# Fitting a minibinder to a DUF4240 protein

The surface this binder covers has two parts. On one side, strands and nearby loops present leucine, valine and proline side chains. On the other, helices present tyrosines among many acidic residues. The target is a DUF4240 domain-containing protein from Actinomycetes, and the binder is a helical minibinder of 73 residues.

Target sequence: MTDFWKVIGSSSVQDESEINSALERISGQLSAMTPDALTRFVERLRESLYRIDRRDLAEVPVTLANGLELPQTSDHFLYARCACILAGERAYGDVLSSGVGFDRFVAPFAQEAEGLLYLASEHYERKTASRMNVEGYFPIESRSNVQGWVD

Starting binder: MTAAERYLARLRRFLRRDFGEEMEELANPDLSGREKYRRKQELKARGLTLSEYFGADILVDEIEAERAAEARR

Predicted complex (target, then binder):
């Protein structure tokens, strides 16, 4: 795989259906990739998630359909970061550089983007009969990027 | 109590009543993220709204925190 962002492509990321469609398209591309290419995709995915693991983004509230605002959980923040990546390289770059545009990925539908975390590793297991080893790759749990959480 | 707090209280009551075993299972520290994801997809297939699904994440976090506090005692 020569370009992570070519596989991700872009999506408007406005509801569950668009996220699910993006995941299906990406899964189709990953299904044709070699195990080595799948590991490189996961490494780039984890790095991309790590780079936007920042306090200011985690503090954006979730707005429910009834208008109520709740704080993001650590897991929801991971899913919102996944949704941001699905929106494509340009939208991701804007969030990375300035945080602009992240709030629209925090909606409850962002939970559908969790599937992005597992697509390549599932294809890897199907092709190799072994689990992908991600030791040494960037950690993706919230607050892993200490620099993004400094005062 | 705020409207958000009242809403969450109702949501927790619903989830404990109708999905209590599932919430306890999702709080199991031995489950991988992928295993939790698959179980959450099953819950969604049973008709949880997006807000109820988000409430499940909150409740599971609360169960995990309570278990951790109990283990320190």
């Amino acid at each position: 795989m020569t370009d992570f962002w070519k596989v991700i492509g872009s999506s408007s990321v406005q509801d569950e259906s668009e996220i699910n469609s993006a995941l299906e398209r990406i899964s189709g591309q990953l299904s044709a990739m070699t195990p080595d290419a799948l590991t490189r995709f996961v490494e780039r995915l984890r790095e991309s998630l790590y780079r936007i693991d920042r306090r200011d983004l985690a503090e954006v509230p979730v707005t429910l359909a009834n208008g109520l605002e709740l704080p993001q959980t650590s897991d929801h923040f991971l899913y919102a970061r996944c949704a941001c990546i699905l929106a494509g390289e340009r939208a991701y770059g804007d969030v990375l550089s300035s945080g602009v545009g992240f709030d629209r990925f925090v909606a409850p539908f962002a939970q559908e983007a969790e599937g992005l975390l597992y697509l390549a590793s599932e294809h890897y297991e199907r092709k190799t009969a072994s689990r992908m080893n991600v030791e040494g790759y960037f950690p993706i749990e919230s607050r892993s990027n200490v620099q993004g959480w400094v005062d | 109590m705020t409207a958000a707090e009242r809403y969450l209280a109702r949501l927790r009551r619903f989830l404990r009543r109708d999905f209590g075993e599932e919430m306890e299972e999702l709080a199991n520290p031995d489950l991988s993220g992928r295993e939790k994801y698959r179980r959450k997809q099953e819950l969604k297939a049973r008709g949880l709204t997006l807000s109820e699904y988000f409430g499940a994440d909150i409740l599971v976090d609360e169960i995990e925190a309570e278990r951790a506090a109990e283990a320190r005692r």

Every structure and binding effect described here is computed, and none has been measured. Each round mutates the binder, beginning from the best design so far, and is judged against that design.

## Round 1: K44Y

Binder K44, in helix 2, forms a salt bridge with target E112. What happens with tyrosine in its place?

Prediction: K44Y is a poorer predicted binder and is set aside. The tyrosine hydrogen-bonds to target E16 and rests against it. The salt bridge is gone, though the cost may lie instead in fitting a bulky ring between acidic residues.

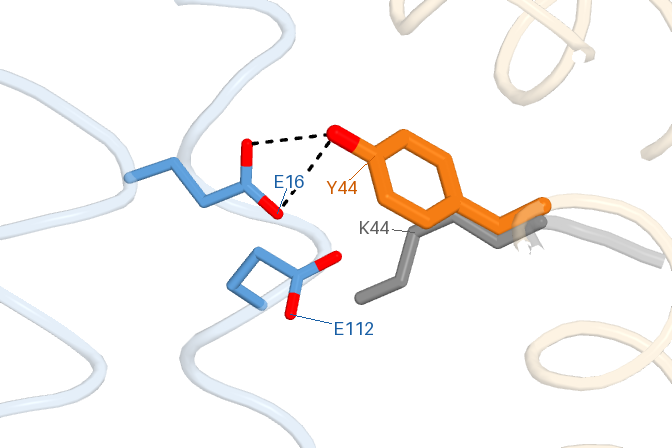
K44Y beside target E16 and E112, with the old side chain gray, the new one orange and target residues blue. These views use one predicted model apiece and draw its polar contacts as dashes; the discussion ignores those that don't recur across predictions.

## Round 2: L8P and K40Y

Binder L8, in helix 1, touches target L70, while K40, in helix 2, hydrogen-bonds to target Y79 and pairs with E114. How do proline and tyrosine fare here?

Prediction: The calculation strongly disfavors the pair, and both are dropped. The model cannot place the binder reliably, so there are no contacts to read. Helix distortion by proline and loss of the lysine's bonds are both plausible causes.

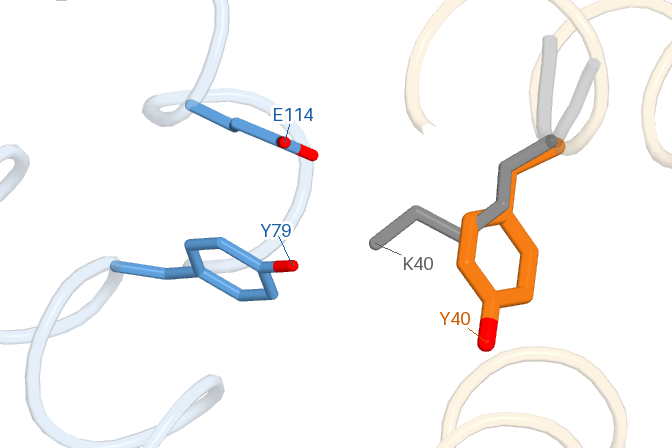
K40Y with target Y79 and E114.

## Round 3: F54R

Binder F54, in helix 3, lies against target V62, L70, T73 and H76, and its backbone hydrogen-bonds to Q111. What does arginine do there?

Prediction: By the model, F54R is less likely to bind, so phenylalanine stays. Arginine touches target V62 and hydrogen-bonds to H76 but loses L70, T73 and Q111. A charge probably suits this largely nonpolar patch poorly.

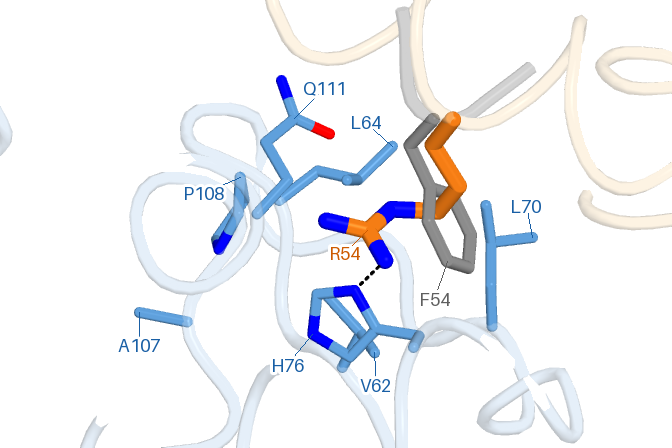
F54R among target V62, L70, H76 and Q111.

## Round 4: S51D

Binder S51, in helix 3, only grazes target L64. Does aspartate make a difference?

Prediction: S51D is favored by the calculation and joins the best design so far. The aspartate meets target L64 and A65 and hydrogen-bonds to the A65 backbone, while binder F54 now reaches L64 too. The carboxylate may help seat the helix against this loop.

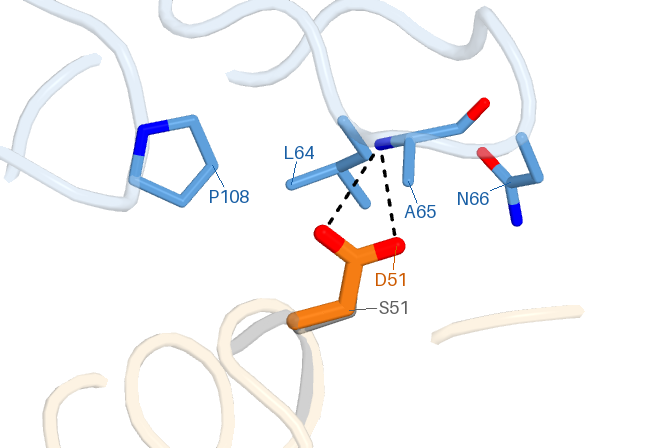
S51D beside target L64, A65 and N66.

## Round 5: L8P

Binder L8 rests on target L70. What does proline do on its own?

Prediction: The result is a poorer predicted binder, and leucine remains. Proline still touches target L70, but binder F54 loses target L64. Lacking a backbone NH, proline may distort helix 1 and disturb the neighboring packing.

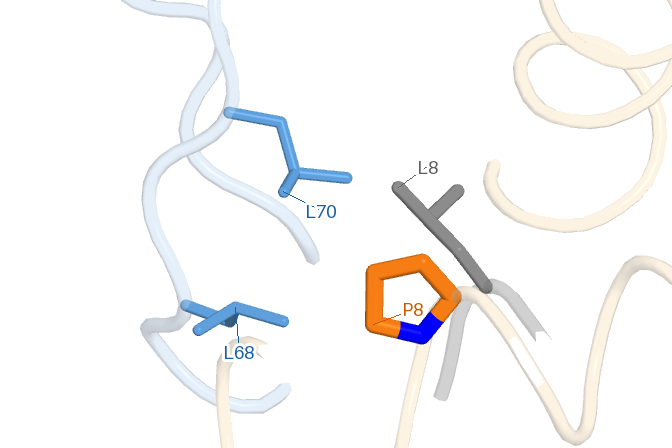
L8P near target L68 and L70.

## Round 6: F54V

Binder F54 now contacts target V62, L64, L70 and H76, with its backbone bonded to Q111. What if the ring gives way to valine?

Prediction: F54V is more likely to bind, by the model, and is carried forward. Valine keeps target V62, L64 and L70, gives up H76 and Q111, and adds P108. Binder L50 gains contact with target P108, and binder I58 with target L70 and T73. A smaller nonpolar group seems to let helix 3 settle more snugly.

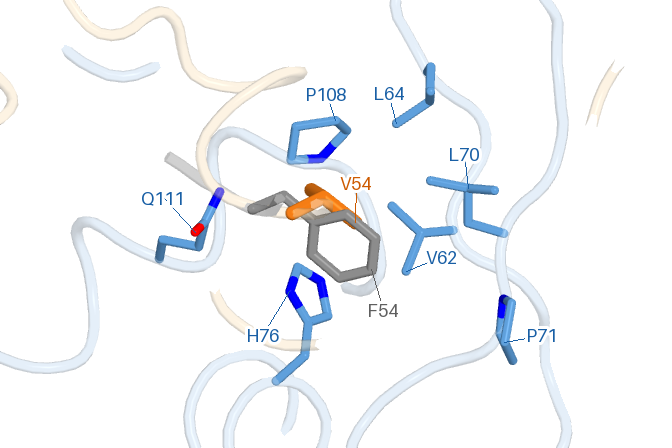
F54V among target V62, L64, L70 and P108.

## Round 7: K44T

Binder K44 still pairs with target E112. How does the short, uncharged threonine compare?

Prediction: Modelled binding is about the same, and lysine stays. Threonine makes no lasting target contact, and binder K40 loses its bridge to target E114. These bridges appear dispensable, suggesting that the penalty in round 1 comes from tyrosine itself.

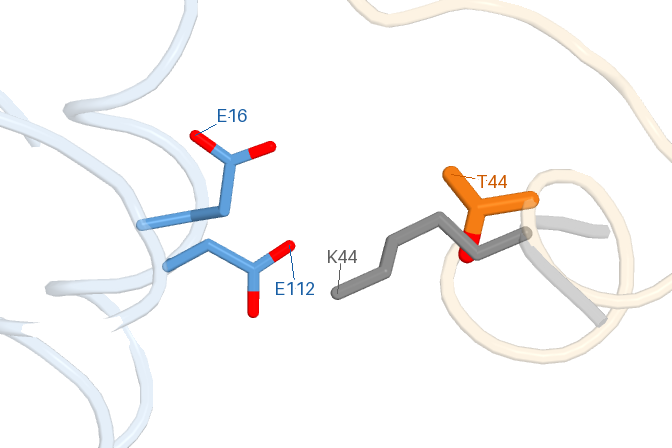
K44T with target E16 and E112.

## Round 8: G33I and R34Y

In helix 2, the backbone of binder G33 hydrogen-bonds to target Y118. Binder R34 touches target Y118 and E122, pairs with E125 and sits near the like-charged R131. What follows from isoleucine and tyrosine here?

Prediction: The calculation has no real preference, and neither mutation is kept. Isoleucine retains the backbone bond and leans on target Y118, while tyrosine touches Y118 and hydrogen-bonds to E122. Binder K40 trades target E114 for D75. New packing and less repulsion may offset the lost E125 bridge.

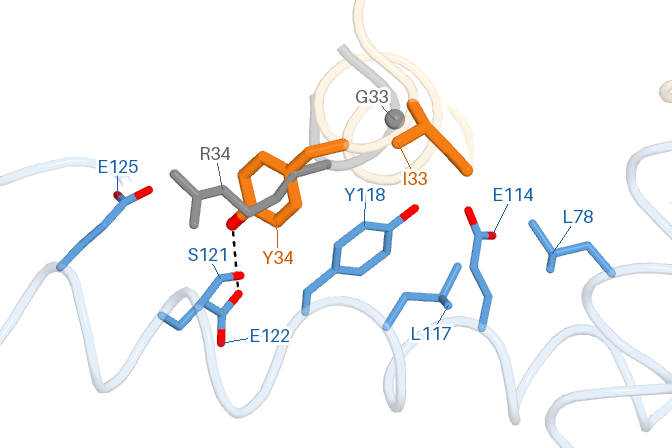
G33I and R34Y near target Y118, E122 and E125.

## Round 9: Y37W and I58L

Binder Y37, in helix 2, covers target E114, G115 and Y118. Binder I58, in helix 3, meets target L70, P71 and T73. What do a larger ring and a shifted branch bring?

Prediction: Together they are disfavored by the calculation and left behind. Tryptophan keeps the same partners, and binder R34 gains a bridge to target E122, but leucine loses target P71. That loss may matter, although neither mutation is tested alone.

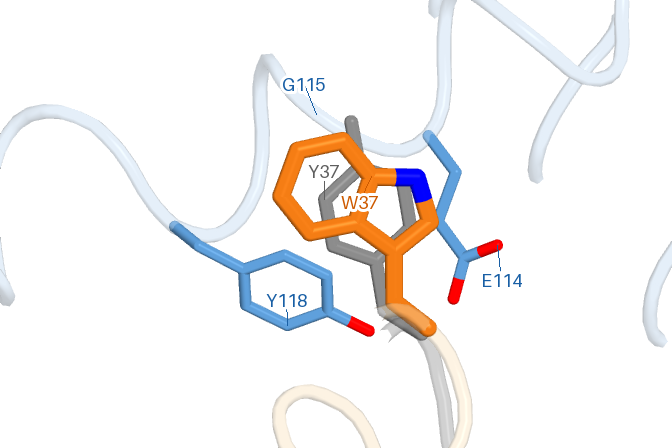
Y37W against target E114, G115 and Y118.

## Round 10: V54R

Binder V54 sits among target V62, L64, L70 and P108. How does arginine fare in this setting?

Prediction: V54R is far less likely to bind, by the model, so valine stays. Arginine reaches target V62, H76 and the P71 backbone but abandons the rest of the patch. Binder D51 loses target A65, and binder D57 loses target T73. The long, charged side chain probably unseats helix 3.

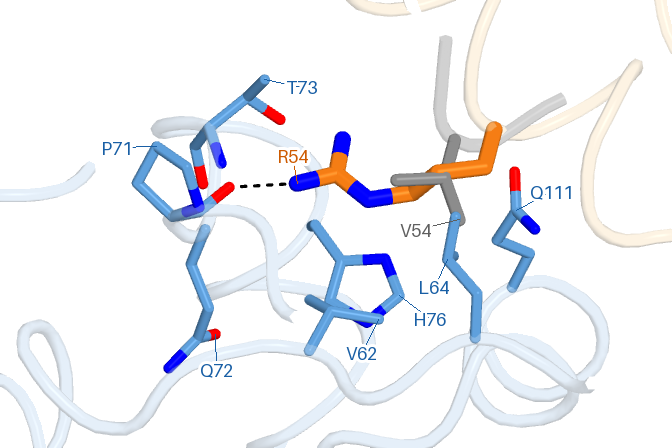
V54R with target V62, L64, P71 and H76.

## Round 11: Y37K

Binder Y37 lies across target E114, G115 and Y118. Does it matter if lysine replaces the ring?

Prediction: The two are comparable predicted binders, and tyrosine is retained. Lysine still touches target E114 and Y118, though binder K40 loses its E114 bridge. Lysine's long hydrocarbon stem may stand in for part of the ring.

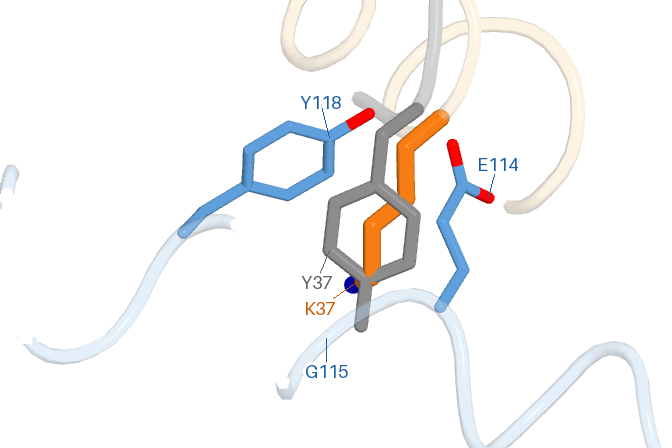
Y37K against target E114, G115 and Y118.

## Round 12: A4L

Binder A4, in helix 1, lightly brushes target L68, E69 and L70. What comes of enlarging it to leucine?

Prediction: The calculation disfavors A4L, and alanine stays. Leucine contacts target L70, but binder K40, D51 and I58 lose contacts with target E114, A65 and T73, respectively. The extra bulk may nudge the binder out of position.

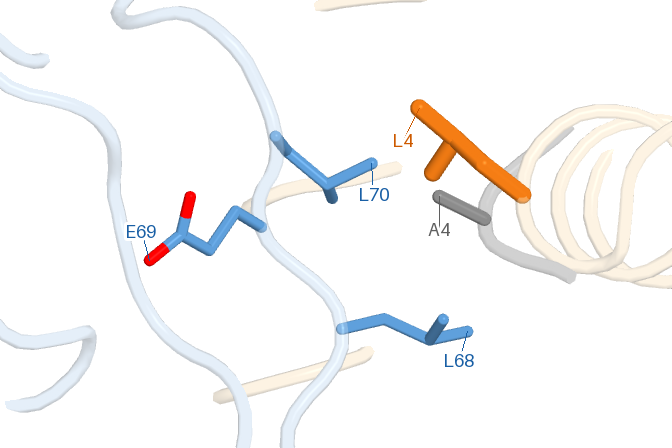
A4L beside target L68, E69 and L70.

## Round 13: Y7F and D51L

Binder Y7, in helix 1, rests on target L64 and L68. Binder D51 touches target L64 and A65 and bonds to the A65 backbone. What if both become more hydrophobic?

Prediction: This is a much poorer predicted binder and is discarded. Phenylalanine keeps the tyrosine's partners, but leucine holds only target L64, and binder V54 loses target V62, L64 and L70. The contacts point toward position 51, though this round cannot separate the two mutations.

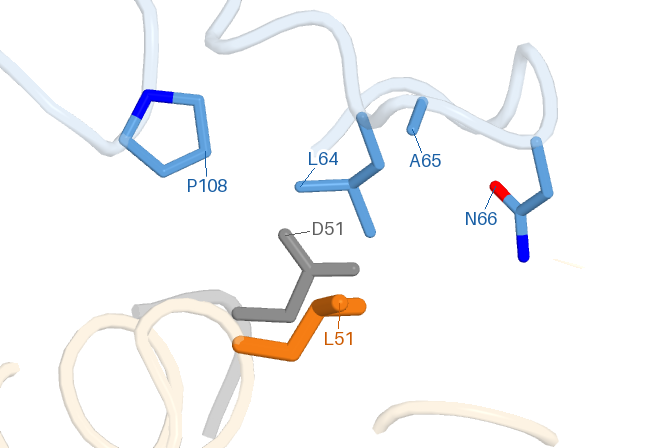
D51L near target L64, A65 and N66.

## Round 14: L50P

Binder L50, early in helix 3, touches target E16, P108 and F109, with a backbone hydrogen bond to Q111. What is the effect of proline here?

Prediction: By the model, binding is about as likely as before, and leucine remains. Proline keeps only target P108. The contacts do not explain this tolerance, although helices generally accept proline best near their start.

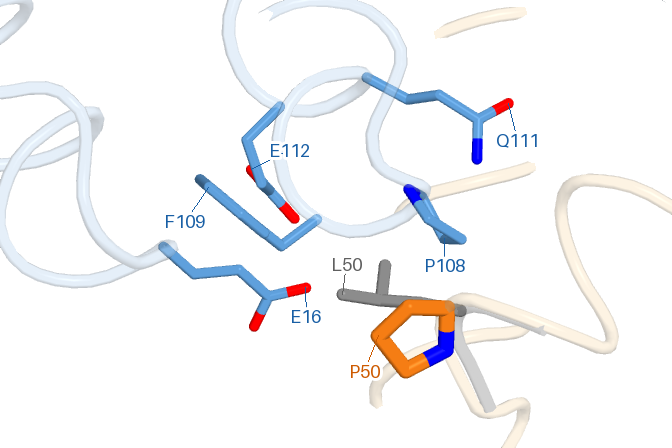
L50P with target E16, P108, F109 and Q111.

## Round 15: D51L

Binder D51 lies against target L64 and A65, bonded to the latter's backbone. How does leucine fare with binder Y7 left intact?

Prediction: D51L alone is strongly disfavored by the calculation and is dropped. The A65 contacts vanish, and binder V54 again loses target V62, L64 and L70, although binder D57 gains a hydrogen bond to target Q111. Leucine probably wedges the helix off the patch, which could account for round 13.

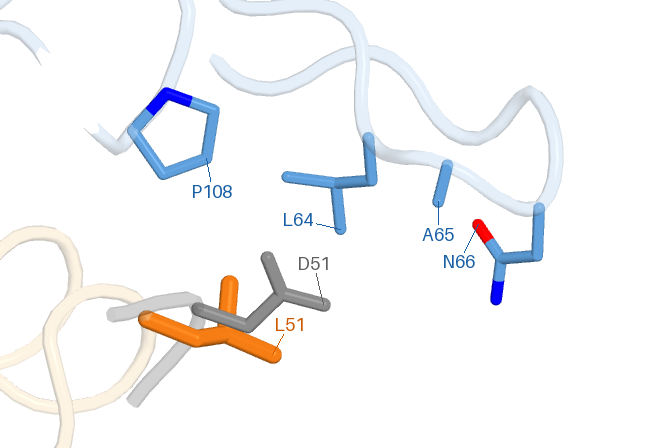
D51L with target L64, A65 and P108.

## Round 16: A3L and A4L

In helix 1, binder A3 skims target L68, and binder A4 skims target L68, E69 and L70. What do two leucines do?

Prediction: The model finds binding less likely, so both alanines stay. Binder L3 has no consistent partner. Binder L4 meets target L68 and L70, while binder I58 again loses target T73. As in round 12, crowding at position 4 is a likely cause.

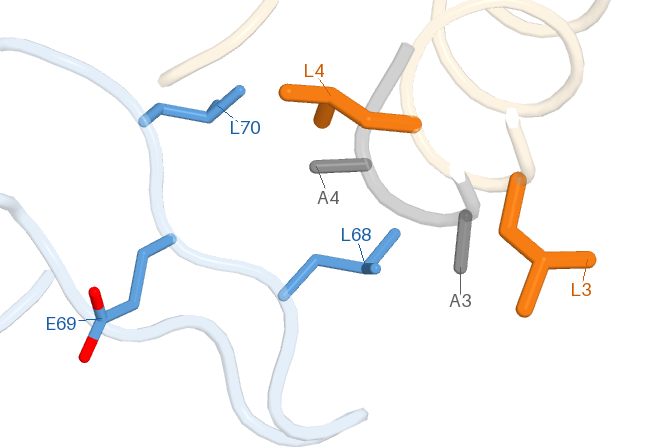
A3L and A4L beside target L68, E69 and L70.

## Round 17: Y53L and D61E

In helix 3, binder Y53 contacts target Q111, and binder D61 contacts target T73. What happens with leucine and glutamate?

Prediction: The pair gives a better predicted binder, which becomes the best design so far. Leucine scarcely reaches target Q111, while glutamate keeps T73 and hydrogen-bonds to the S74 backbone. Binder R34 also gains a bridge to target E122. Glutamate's extra reach may help, but neither mutation can be credited alone.

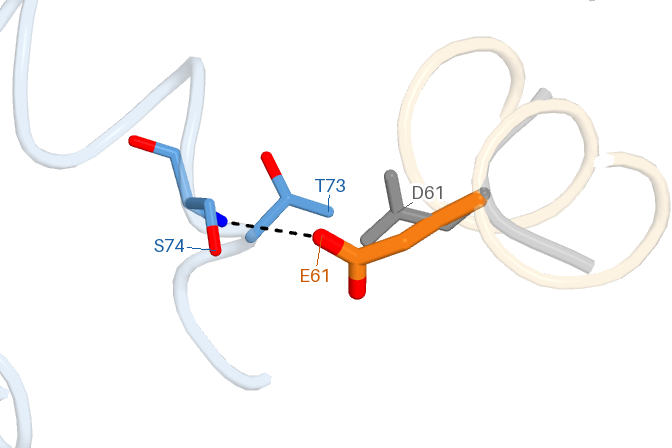
D61E beside target T73 and S74.

## Round 18: D51S

Binder D51 still touches target L64 and A65 and bonds to the A65 backbone. What does a return to serine do now?

Prediction: The calculation rates the two about equally, and aspartate is kept. Serine only brushes target L64, A65 and P108, and binder R34 comes near the like-charged target R131. The mutations adopted since round 4 may make the backbone bond less important.

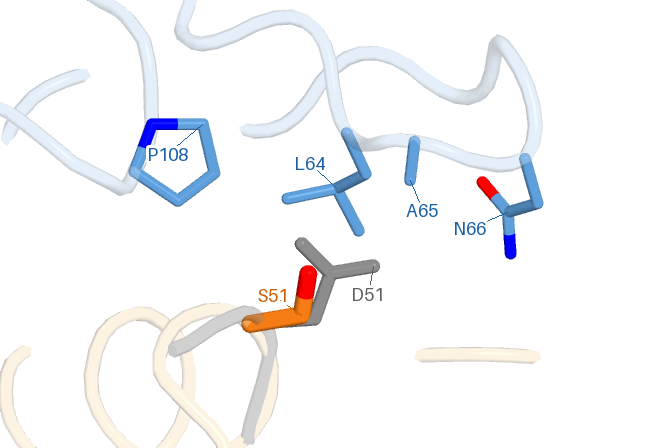
D51S near target L64, A65 and P108.

## What does this target want from a binder?

The best design of the series carries S51D, Y53L, F54V and D61E. It is a far better predicted binder than the start, and its interface is modelled with confidence.

Final binder: MTAAERYLARLRRFLRRDFGEEMEELANPDLSGREKYRRKQELKARGLTLDELVGADILVEEIEAERAAEARR

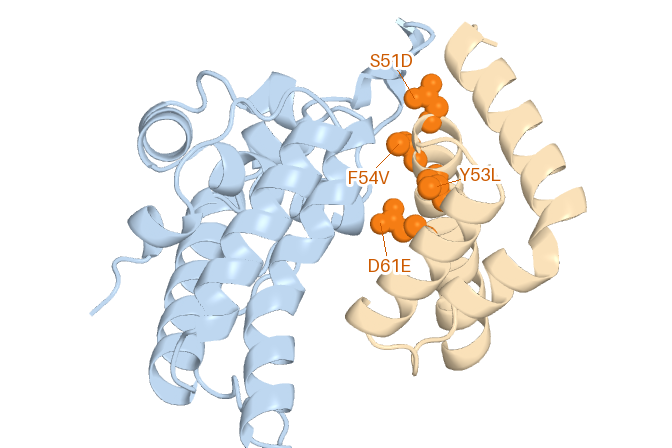
The final complex, with the target pale blue, the binder pale orange and side chains that differ from the start as orange spheres.

The predictions favor a binder whose helix 3 sits close against the target's nonpolar patch. Binder position 54 does best with a compact hydrophobic side chain, valine, among target V62, L64, L70 and P108, with binder I58 packing alongside. Position 51 favors a small polar residue: aspartate bonds to the target A65 backbone, though serine does about as well in the final setting. Glutamate at 61, reaching the target S74 backbone, is favored together with leucine at 53.

In helix 1, binder Y7 and L8 cover the target's leucines, and the predictions favor keeping position 4 small. Helix 2 faces the target's acidic residues and tyrosines and appears more forgiving: individual salt bridges can go, and position 37 accepts tyrosine or lysine.

The calculations argue against arginine at binder position 54, leucine at 51 or 4, proline at 8 and tyrosine at 44. Several of these make a new contact while costing others, so each mutation is best judged across the whole interface.